# Shaping a minibinder for a DUF4440 domain

A lone tryptophan sits in a loop at this binding site, beside strands that mix hydrophobic, polar and positively charged side chains. The target is a DUF4440 domain-containing protein from Bacteroidota, and its designed partner is a helical minibinder of 65 residues.

Target sequence: MKNKLRLLLVSGLSFFMACTPRLNADTPVSAKAAVRQVLEEQAACWSRGDLECYMQGYWQSDSLLFIGSRGLTYGWQQTLENYRRSYPDPAAMGTLRFDLKEVKELSPETMLVVGKWHLAREASKGDLEGHFSVIFRKFADGWKIVADHSS

Starting binder: SQEEREREMLEMARLIYEFMSSEEGGFSEEEVREAIMSMIEFYASENGIESAEEIERMYEYVIRQ

This is the structural model for those sequences.
Amino acid sequence: MKNKLRLLLVSGLSFFMACTPRLNADTPVSAKAAVRQVLEEQAACWSRGDLECYMQGYWQSDSLLFIGSRGLTYGWQQTLENYRRSYPDPAAMGTLRFDLKEVKELSPETMLVVGKWHLAREASKGDLEGHFSVIFRKFADGWKIVADHSS
Amino acid sequence: SQEEREREMLEMARLIYEFMSSEEGGFSEEEVREAIMSMIEFYASENGIESAEEIERMYEYVIRQ
Repeated sequence: MKNKLRLLLVSGLSFFMACTPRLNADTPVSAKAAVRQVLEEQAACWSRGDLECYMQGYWQSDSLLFIGSRGLTYGWQQTLENYRRSYPDPAAMGTLRFDLKEVKELSPETMLVVGKWHLAREASKGDLEGHFSVIFRKFADGWKIVADHSS
Repeated sequence: SQEEREREMLEMARLIYEFMSSEEGGFSEEEVREAIMSMIEFYASENGIESAEEIERMYEYVIRQ
């Protein structure tokens, strides 16, 4: 009985090891690391031409604020449609990279990120680049962009 | 011109301010102040603006009703 219990605590090392092997998956991620990961996932989605995947980084709400080259847009759906019109195919979308200049925690549930974006495209289309500022909020299902200015 | 770029930045910051301060935004006054000040300070750094008085003027422009 006690050997089973100690074996369980050593194999609770297994139980502890099950926690340990999942540390990278189940370990709390800092707010800074979490929002960097959202942006990395967005860049990957965009670069493979998957705009719906890219849009998962945004707050799915009619209240989403987006300020871009088309001006001011409210709402997740309208923002998606604007991207579809501006970038109608994968060649237009190109390969997206971010250069993050500031990642600042405003509160435990709010992050500001300021940086630069770059689209690598065919020589015939040419590259695009600009700046962005985004406000992230933490929701039950993860960090989402609630306000975005991309110039 | 630099004046045009500054005005554009301040108008964009004002849109962010109005959103964050709104009921839909739901951010605390401290979160809003920190966000707006950080955006202005980043702009100032990129443009060689070191005057605390000028940075305060930009902040007051953004938050004015």

Every structure and binding outcome here is a prediction, with no experimental measurement behind it. Each candidate makes one or more swaps in the binder and is compared with the baseline, the best design so far.

## 1. Candidate A35I

What happens when A35I puts a larger side chain in helix 2?

Result: Predicted affinity falls sharply, and the swap is discarded. The binder's Ala35 only grazes target Leu106, Leu112 and Ile135, while the isoleucine version has no reliable docked model. Hydrophobic neighbours may invite a bigger residue, but there is probably too little room for this branched one.

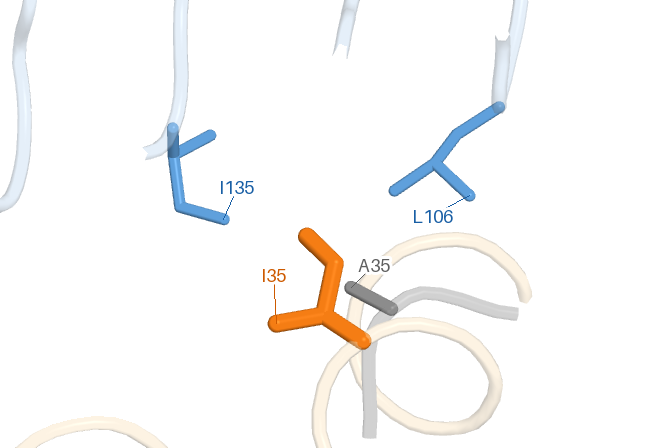
A35I near target Leu106 and Ile135, with the old side chain gray, the new one orange and target residues blue. Only one of the repeated predictions is pictured each time, with dashes for its possible hydrogen bonds; the text counts only contacts that most of the models share.

## 2. Candidate E24T, G25E, F27A, E31D

How does the binder respond to E24T, G25E and F27A in its first loop, plus E31D in helix 2?

Result: The set is computed to be highly unfavorable, with no dependable pose, so the baseline stays. The binder's Phe27 normally rests against target Thr110, Ile135, Arg137 and Val146, and its Glu31 hydrogen-bonds to target Ser107 and Thr110. Shortening either could cost those interactions, though the swaps are not tested separately.

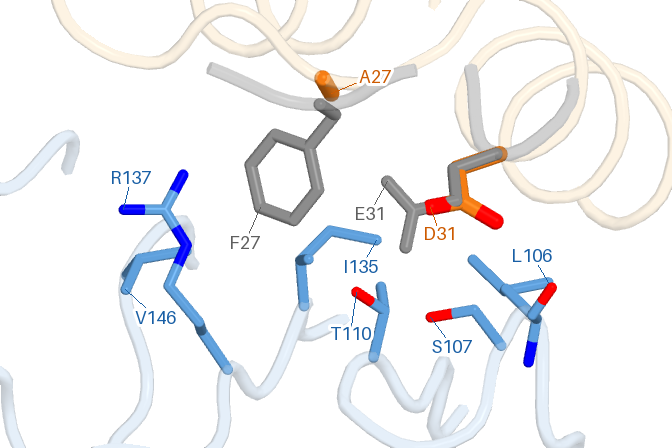
F27A and E31D overlaid on the baseline's pose, with target Ser107, Thr110, Ile135, Arg137 and Val146.

## 3. Candidate E24N, E34L

What comes of replacing two glutamates, through E24N in the loop and E34L in helix 2?

Result: Predicted affinity rises, and this becomes the baseline. The binder's Asn24 gives up a contact with target Ser63, while its Leu34 settles against target Leu106, which the glutamate only brushed. Pairing two leucines plausibly buries more hydrophobic surface, but neither swap can claim the gain alone.

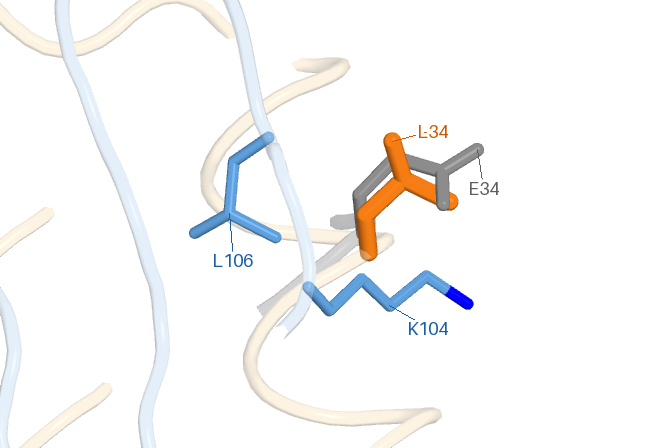
E34L beside target Lys104 and Leu106.

## 4. Candidate E31F, E46L

What if two more helix 2 glutamates turn hydrophobic, through E31F and E46L?

Result: The pair is predicted to be severely damaging and is dropped. No convincing complex emerges. Phenylalanine cannot make the hydrogen bonds that binder Glu31 forms with target Ser107 and Thr110. Leucine also removes a negative charge lying near target Lys116 and His131, so either swap may contribute.

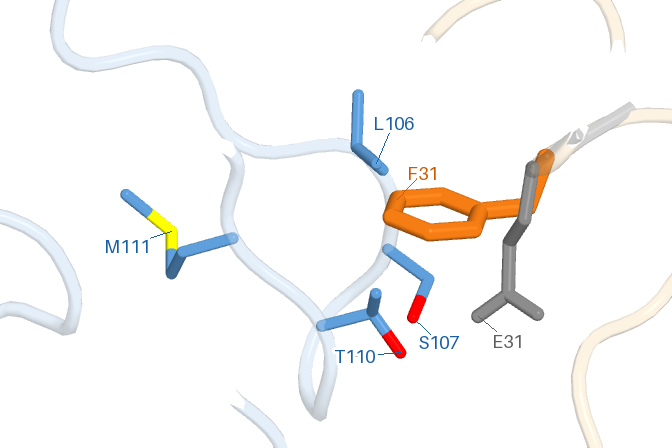
E31F overlaid on the baseline's pose, near target Leu106, Ser107 and Thr110.

## 5. Candidate G26S, L34P, S38A, F42Y

How does G26S in the loop combine with L34P, S38A and F42Y in helix 2?

Result: Predicted affinity is lower, so the baseline holds. The binder's Tyr42 adds a contact with target His131. However, its Ser26 loses a backbone hydrogen bond to target Arg137, Ala38 cannot hydrogen-bond to target Lys104 as serine did, and Pro34 scarcely reaches target Leu106. Proline may also disturb the helix.

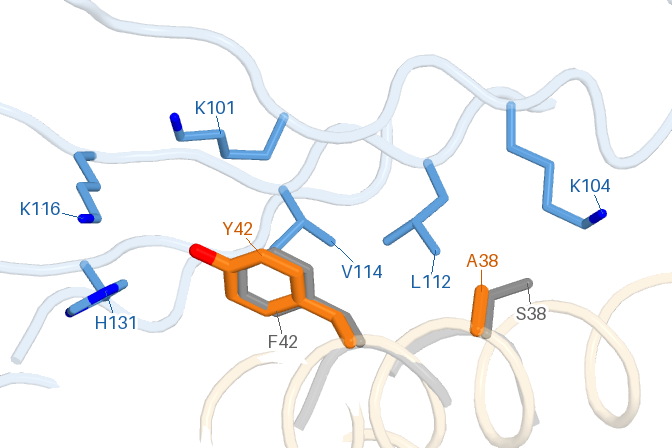
F42Y and S38A with target Lys101, Lys104, Val114 and His131.

## 6. Candidate M12Y, M20L, A35L, F42I

What follows from M12Y and M20L in helix 1, with A35L and F42I in helix 2?

Result: These swaps are predicted to diminish binding greatly, and none is kept. The binder cannot be placed with confidence. Existing contacts are at stake: binder Met12 with target Ile67 and His149, Met20 with target Ile135, and Phe42 with target Lys101 and Val114. Enlarging binder Ala35 again may also cause crowding.

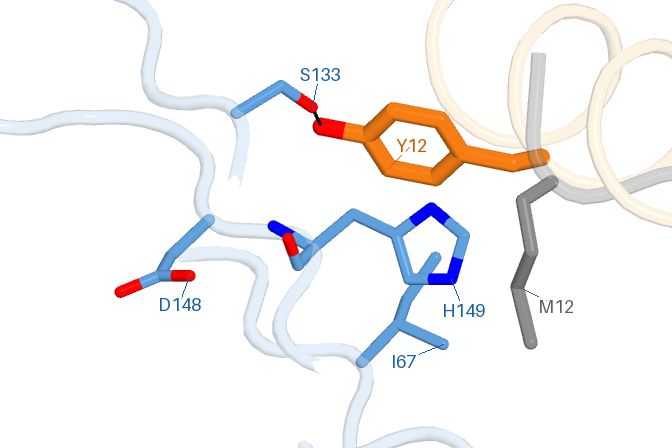
M12Y near target Ile67 and His149.

## 7. Candidate M12L

Does the conservative helix 1 swap M12L make a difference?

Result: It is computed to be unfavorable, and methionine stays. The binder's Leu12 meets the same target residues, Ile67 and His149, but its Met39 loses contact with target Leu112. The branched side chain may shift the fit, although the contacts offer no clear explanation.

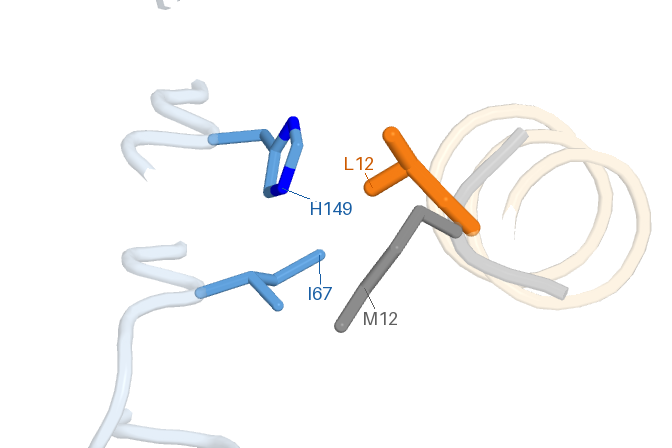
M12L beside target Ile67 and His149.

## 8. Candidate G25L

What happens when G25L gives a loop glycine a side chain?

Result: The swap is predicted to boost binding greatly, making a new baseline. The binder's Leu25 keeps the backbone hydrogen bond to target Arg137 and now lies against target Trp59. Covering that aromatic ring while preserving the polar link is the likely benefit, and here a single swap accounts for the gain.

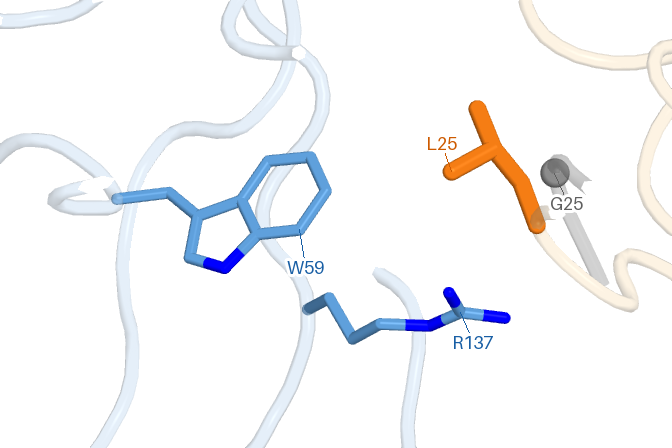
G25L with target Trp59 and Arg137.

## 9. Candidate Y61E

How much does Y61E, in helix 3, matter?

Result: Predicted affinity is essentially unchanged, and the swap is not adopted. Neither tyrosine nor glutamate makes lasting contact with the target, which probably explains why such different chemistries perform alike.

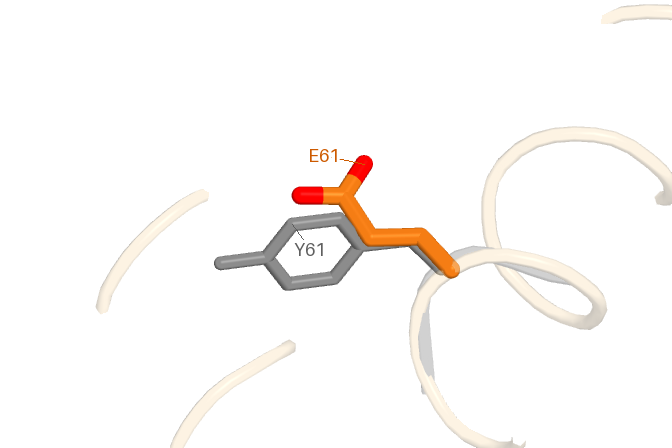
Y61E, with no target residue close enough to draw.

## 10. Candidate F19V, L25D

How do F19V in helix 1 and L25D in the loop fare together?

Result: Predicted affinity falls steeply, leaving the baseline in place. No trustworthy pose is found. Valine probably cannot span target Leu65, Val146 and Ala147 as binder Phe19 does, and aspartate replaces the hydrophobic partner of target Trp59 with a charge.

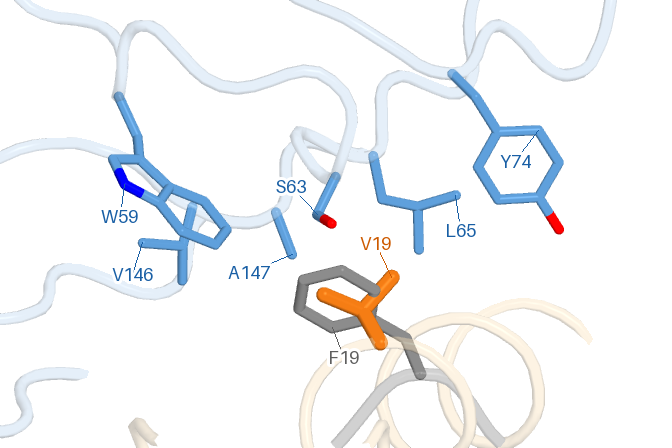
F19V near target Leu65, Val146 and Ala147.

## 11. Candidate E31H, F42N

What is the effect of E31H and F42N, both in helix 2?

Result: The pair is computed to be very unfavorable and is set aside, with its docking unresolved. Histidine can hydrogen-bond, but may lack glutamate's geometry for target Ser107 and Thr110. Asparagine offers target Lys101 and Val114 much less nonpolar surface than phenylalanine does.

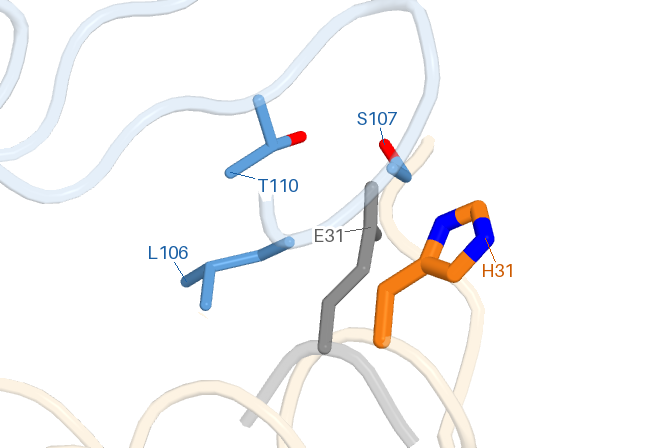
E31H near target Leu106, Ser107 and Thr110.

## 12. Candidate F19Y, L25N, F27Y, E31F

What if F19Y and F27Y add hydroxyl groups, alongside L25N and E31F?

Result: Predicted affinity is far lower, and the baseline stands. Without a credible pose, the cause is uncertain. The tyrosines keep their rings but may bury polar groups. Meanwhile, binder Asn25 is a less hydrophobic partner for target Trp59, and binder Phe31 cannot hydrogen-bond through its side chain.

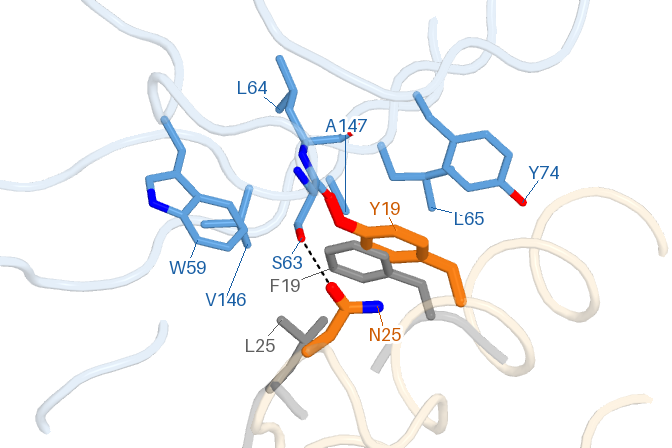
F19Y and L25N with target Trp59, Leu65, Val146 and Ala147.

## 13. Candidate F19T, F27V

What do the smaller residues of F19T and F27V do in helix 1 and the loop?

Result: They are predicted to be heavily damaging, so both phenylalanines remain. No well-defined complex forms in the model. Short branched side chains probably leave gaps where binder Phe19 covers target Leu65, Val146 and Ala147, and where binder Phe27 meets target Thr110, Ile135 and Arg137.

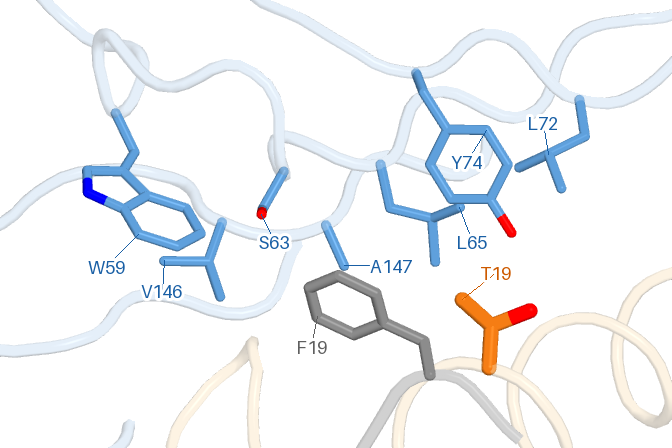
F19T near target Leu65, Val146 and Ala147.

## 14. Candidate M9F, M12H, L15I, F19W

What comes of reworking helix 1 with M9F, M12H, L15I and F19W?

Result: The set is predicted to be advantageous and becomes the baseline. The binder's Trp19 keeps phenylalanine's hydrophobic contacts and adds a hydrogen bond to the backbone of target Ser63. Binder His12 hydrogen-bonds to target His149, which binder Phe9 just skims. Binder Ile15 reaches target Leu65 as well as Ile67 and Leu72. Adding polar links while retaining packing may explain the gain, but the credit belongs to the group.

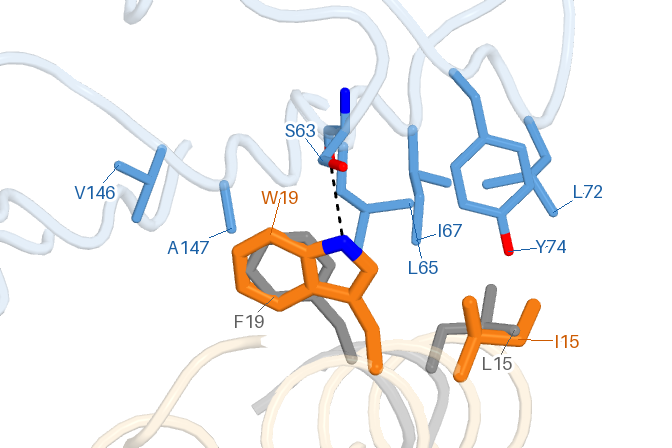
F19W and L15I with target Ser63, Leu65, Ile67, Leu72, Val146 and Ala147.

## 15. Candidate E56Q

Does removing a charge from helix 3 with E56Q change anything?

Result: The swap is predicted to be tolerated, with no clear gain, so the baseline is retained. Binder position 56 has no persistent target partner before or after.

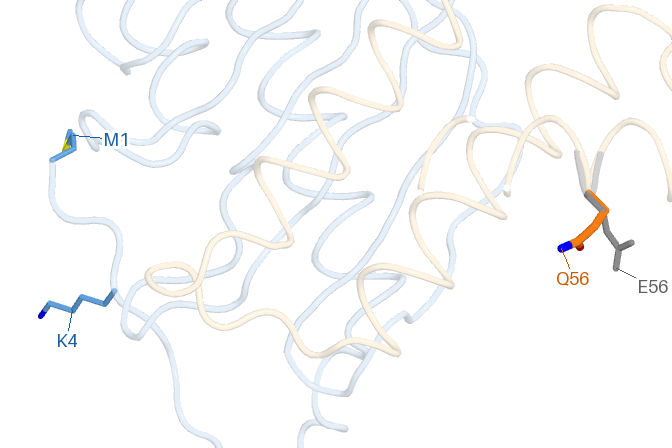
E56Q with target Met1 and Lys4.

## 16. Candidate I15M, E30W, M39S, F42M

How does I15M in helix 1 work with E30W, M39S and F42M in helix 2?

Result: The combination is predicted to diminish binding substantially and is not kept. The binder's Met15 lets go of target Leu65, and its Ser39 no longer meets target Ser133. Binder Met42 gains target Glu102 but loses Gly115 and His131, and the salt bridge from binder Glu46 to target Lys116 disappears. Binder Trp30 merely brushes target Leu106, apparently too little to offset these losses.

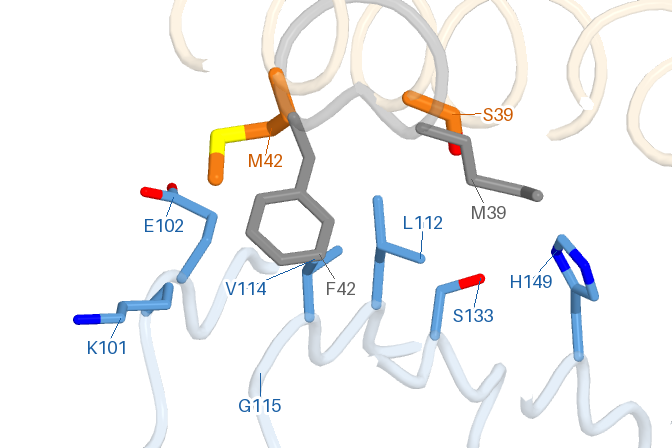
F42M and M39S with target Lys101, Glu102, Leu112, Val114, Gly115 and Ser133.

## 17. Candidate W19F, L25V, E30K, E31R

What happens when W19F and L25V shrink two side chains while E30K and E31R reverse two charges?

Result: Predicted affinity falls a long way, and the baseline is unchanged. The binder finds no reliable placement. Its Phe19 cannot donate the hydrogen bond to target Ser63, though earlier baselines dock with that residue. Binder Val25 may fall short of target Trp59, and binder Arg31 is unlikely to replace glutamate as an acceptor for target Ser107 and Thr110.

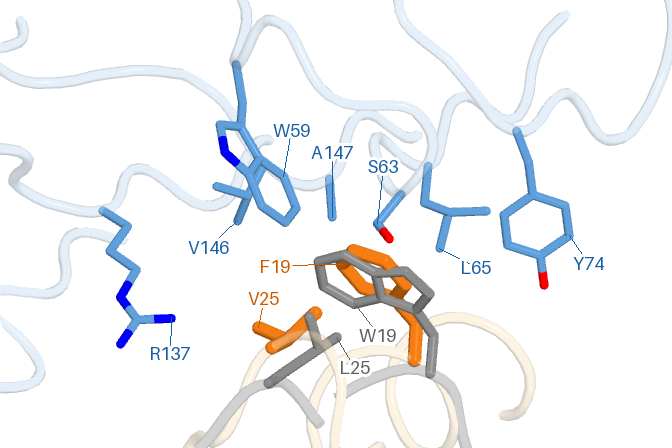
W19F and L25V with target Trp59, Ser63, Leu65 and Arg137.

## 18. Candidate A52E

What does adding a charge to helix 3 through A52E do?

Result: Predicted affinity stays about level, and the swap is left out. Neither alanine nor glutamate engages the target consistently from here.

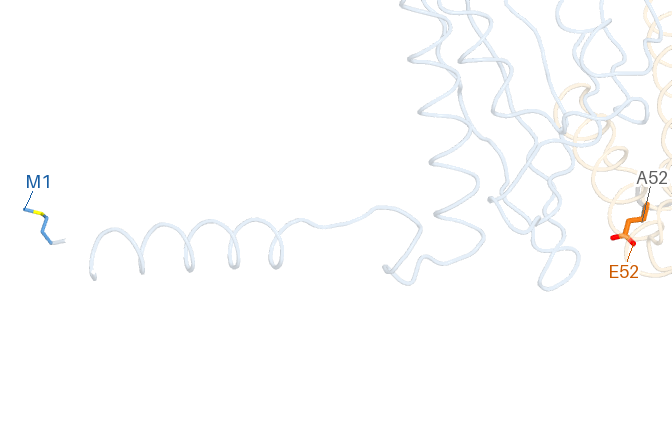
A52E with target Met1.

## What the predictions favor

The best design is candidate 14, which carries M9F, M12H, L15I, F19W, E24N, G25L and E34L. Its predicted affinity is far higher than that of the starting binder, and its interface is modelled with confidence.

Final binder: SQEEREREFLEHARIIYEWMSSENLGFSEEEVRLAIMSMIEFYASENGIESAEEIERMYEYVIRQ

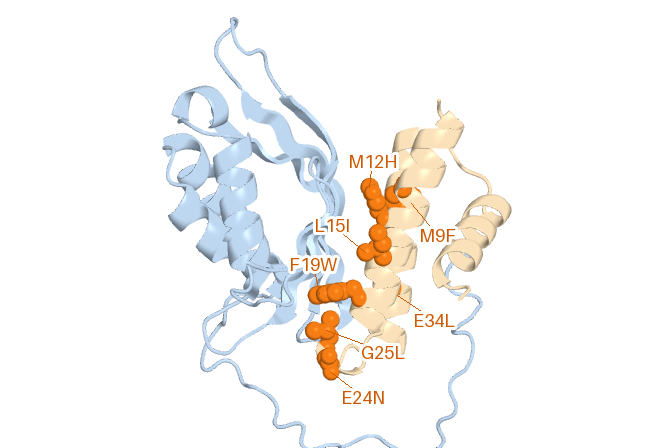
The whole final complex, with the target pale blue, the binder pale orange and side chains that differ from the start as orange spheres.

In the binder's loop, the predictions favor leucine at 25 against target Trp59, with its backbone bonded to target Arg137. This is the clearest single gain. Phenylalanine at 27 covers target Thr110 and Arg137.

In helix 1, they favor a large aromatic at 19 over target Leu65, Val146 and Ala147, with tryptophan also bonding to the Ser63 backbone. Isoleucines at 15 and 16 cover target Leu65 and Ile67, methionine at 20 meets target Ile135, and histidine at 12 pairs with target His149.

Helix 2 calls for mixed chemistry: leucine at 34 for target Leu106 and phenylalanine at 42 for target Lys101, Val114 and His131. Its polar links run from glutamate at 31 to target Ser107 and Thr110, serine at 38 to target Lys104, and glutamate at 46 to target Lys116.

The predictions argue against enlarging binder Ala35 or placing leucine at 12. They also discourage shrinking the aromatics at 19, 27 and 42, making 25 polar, or replacing Glu31, although that evidence comes from combined swaps. The helix 3 swaps tried make little difference to predicted binding.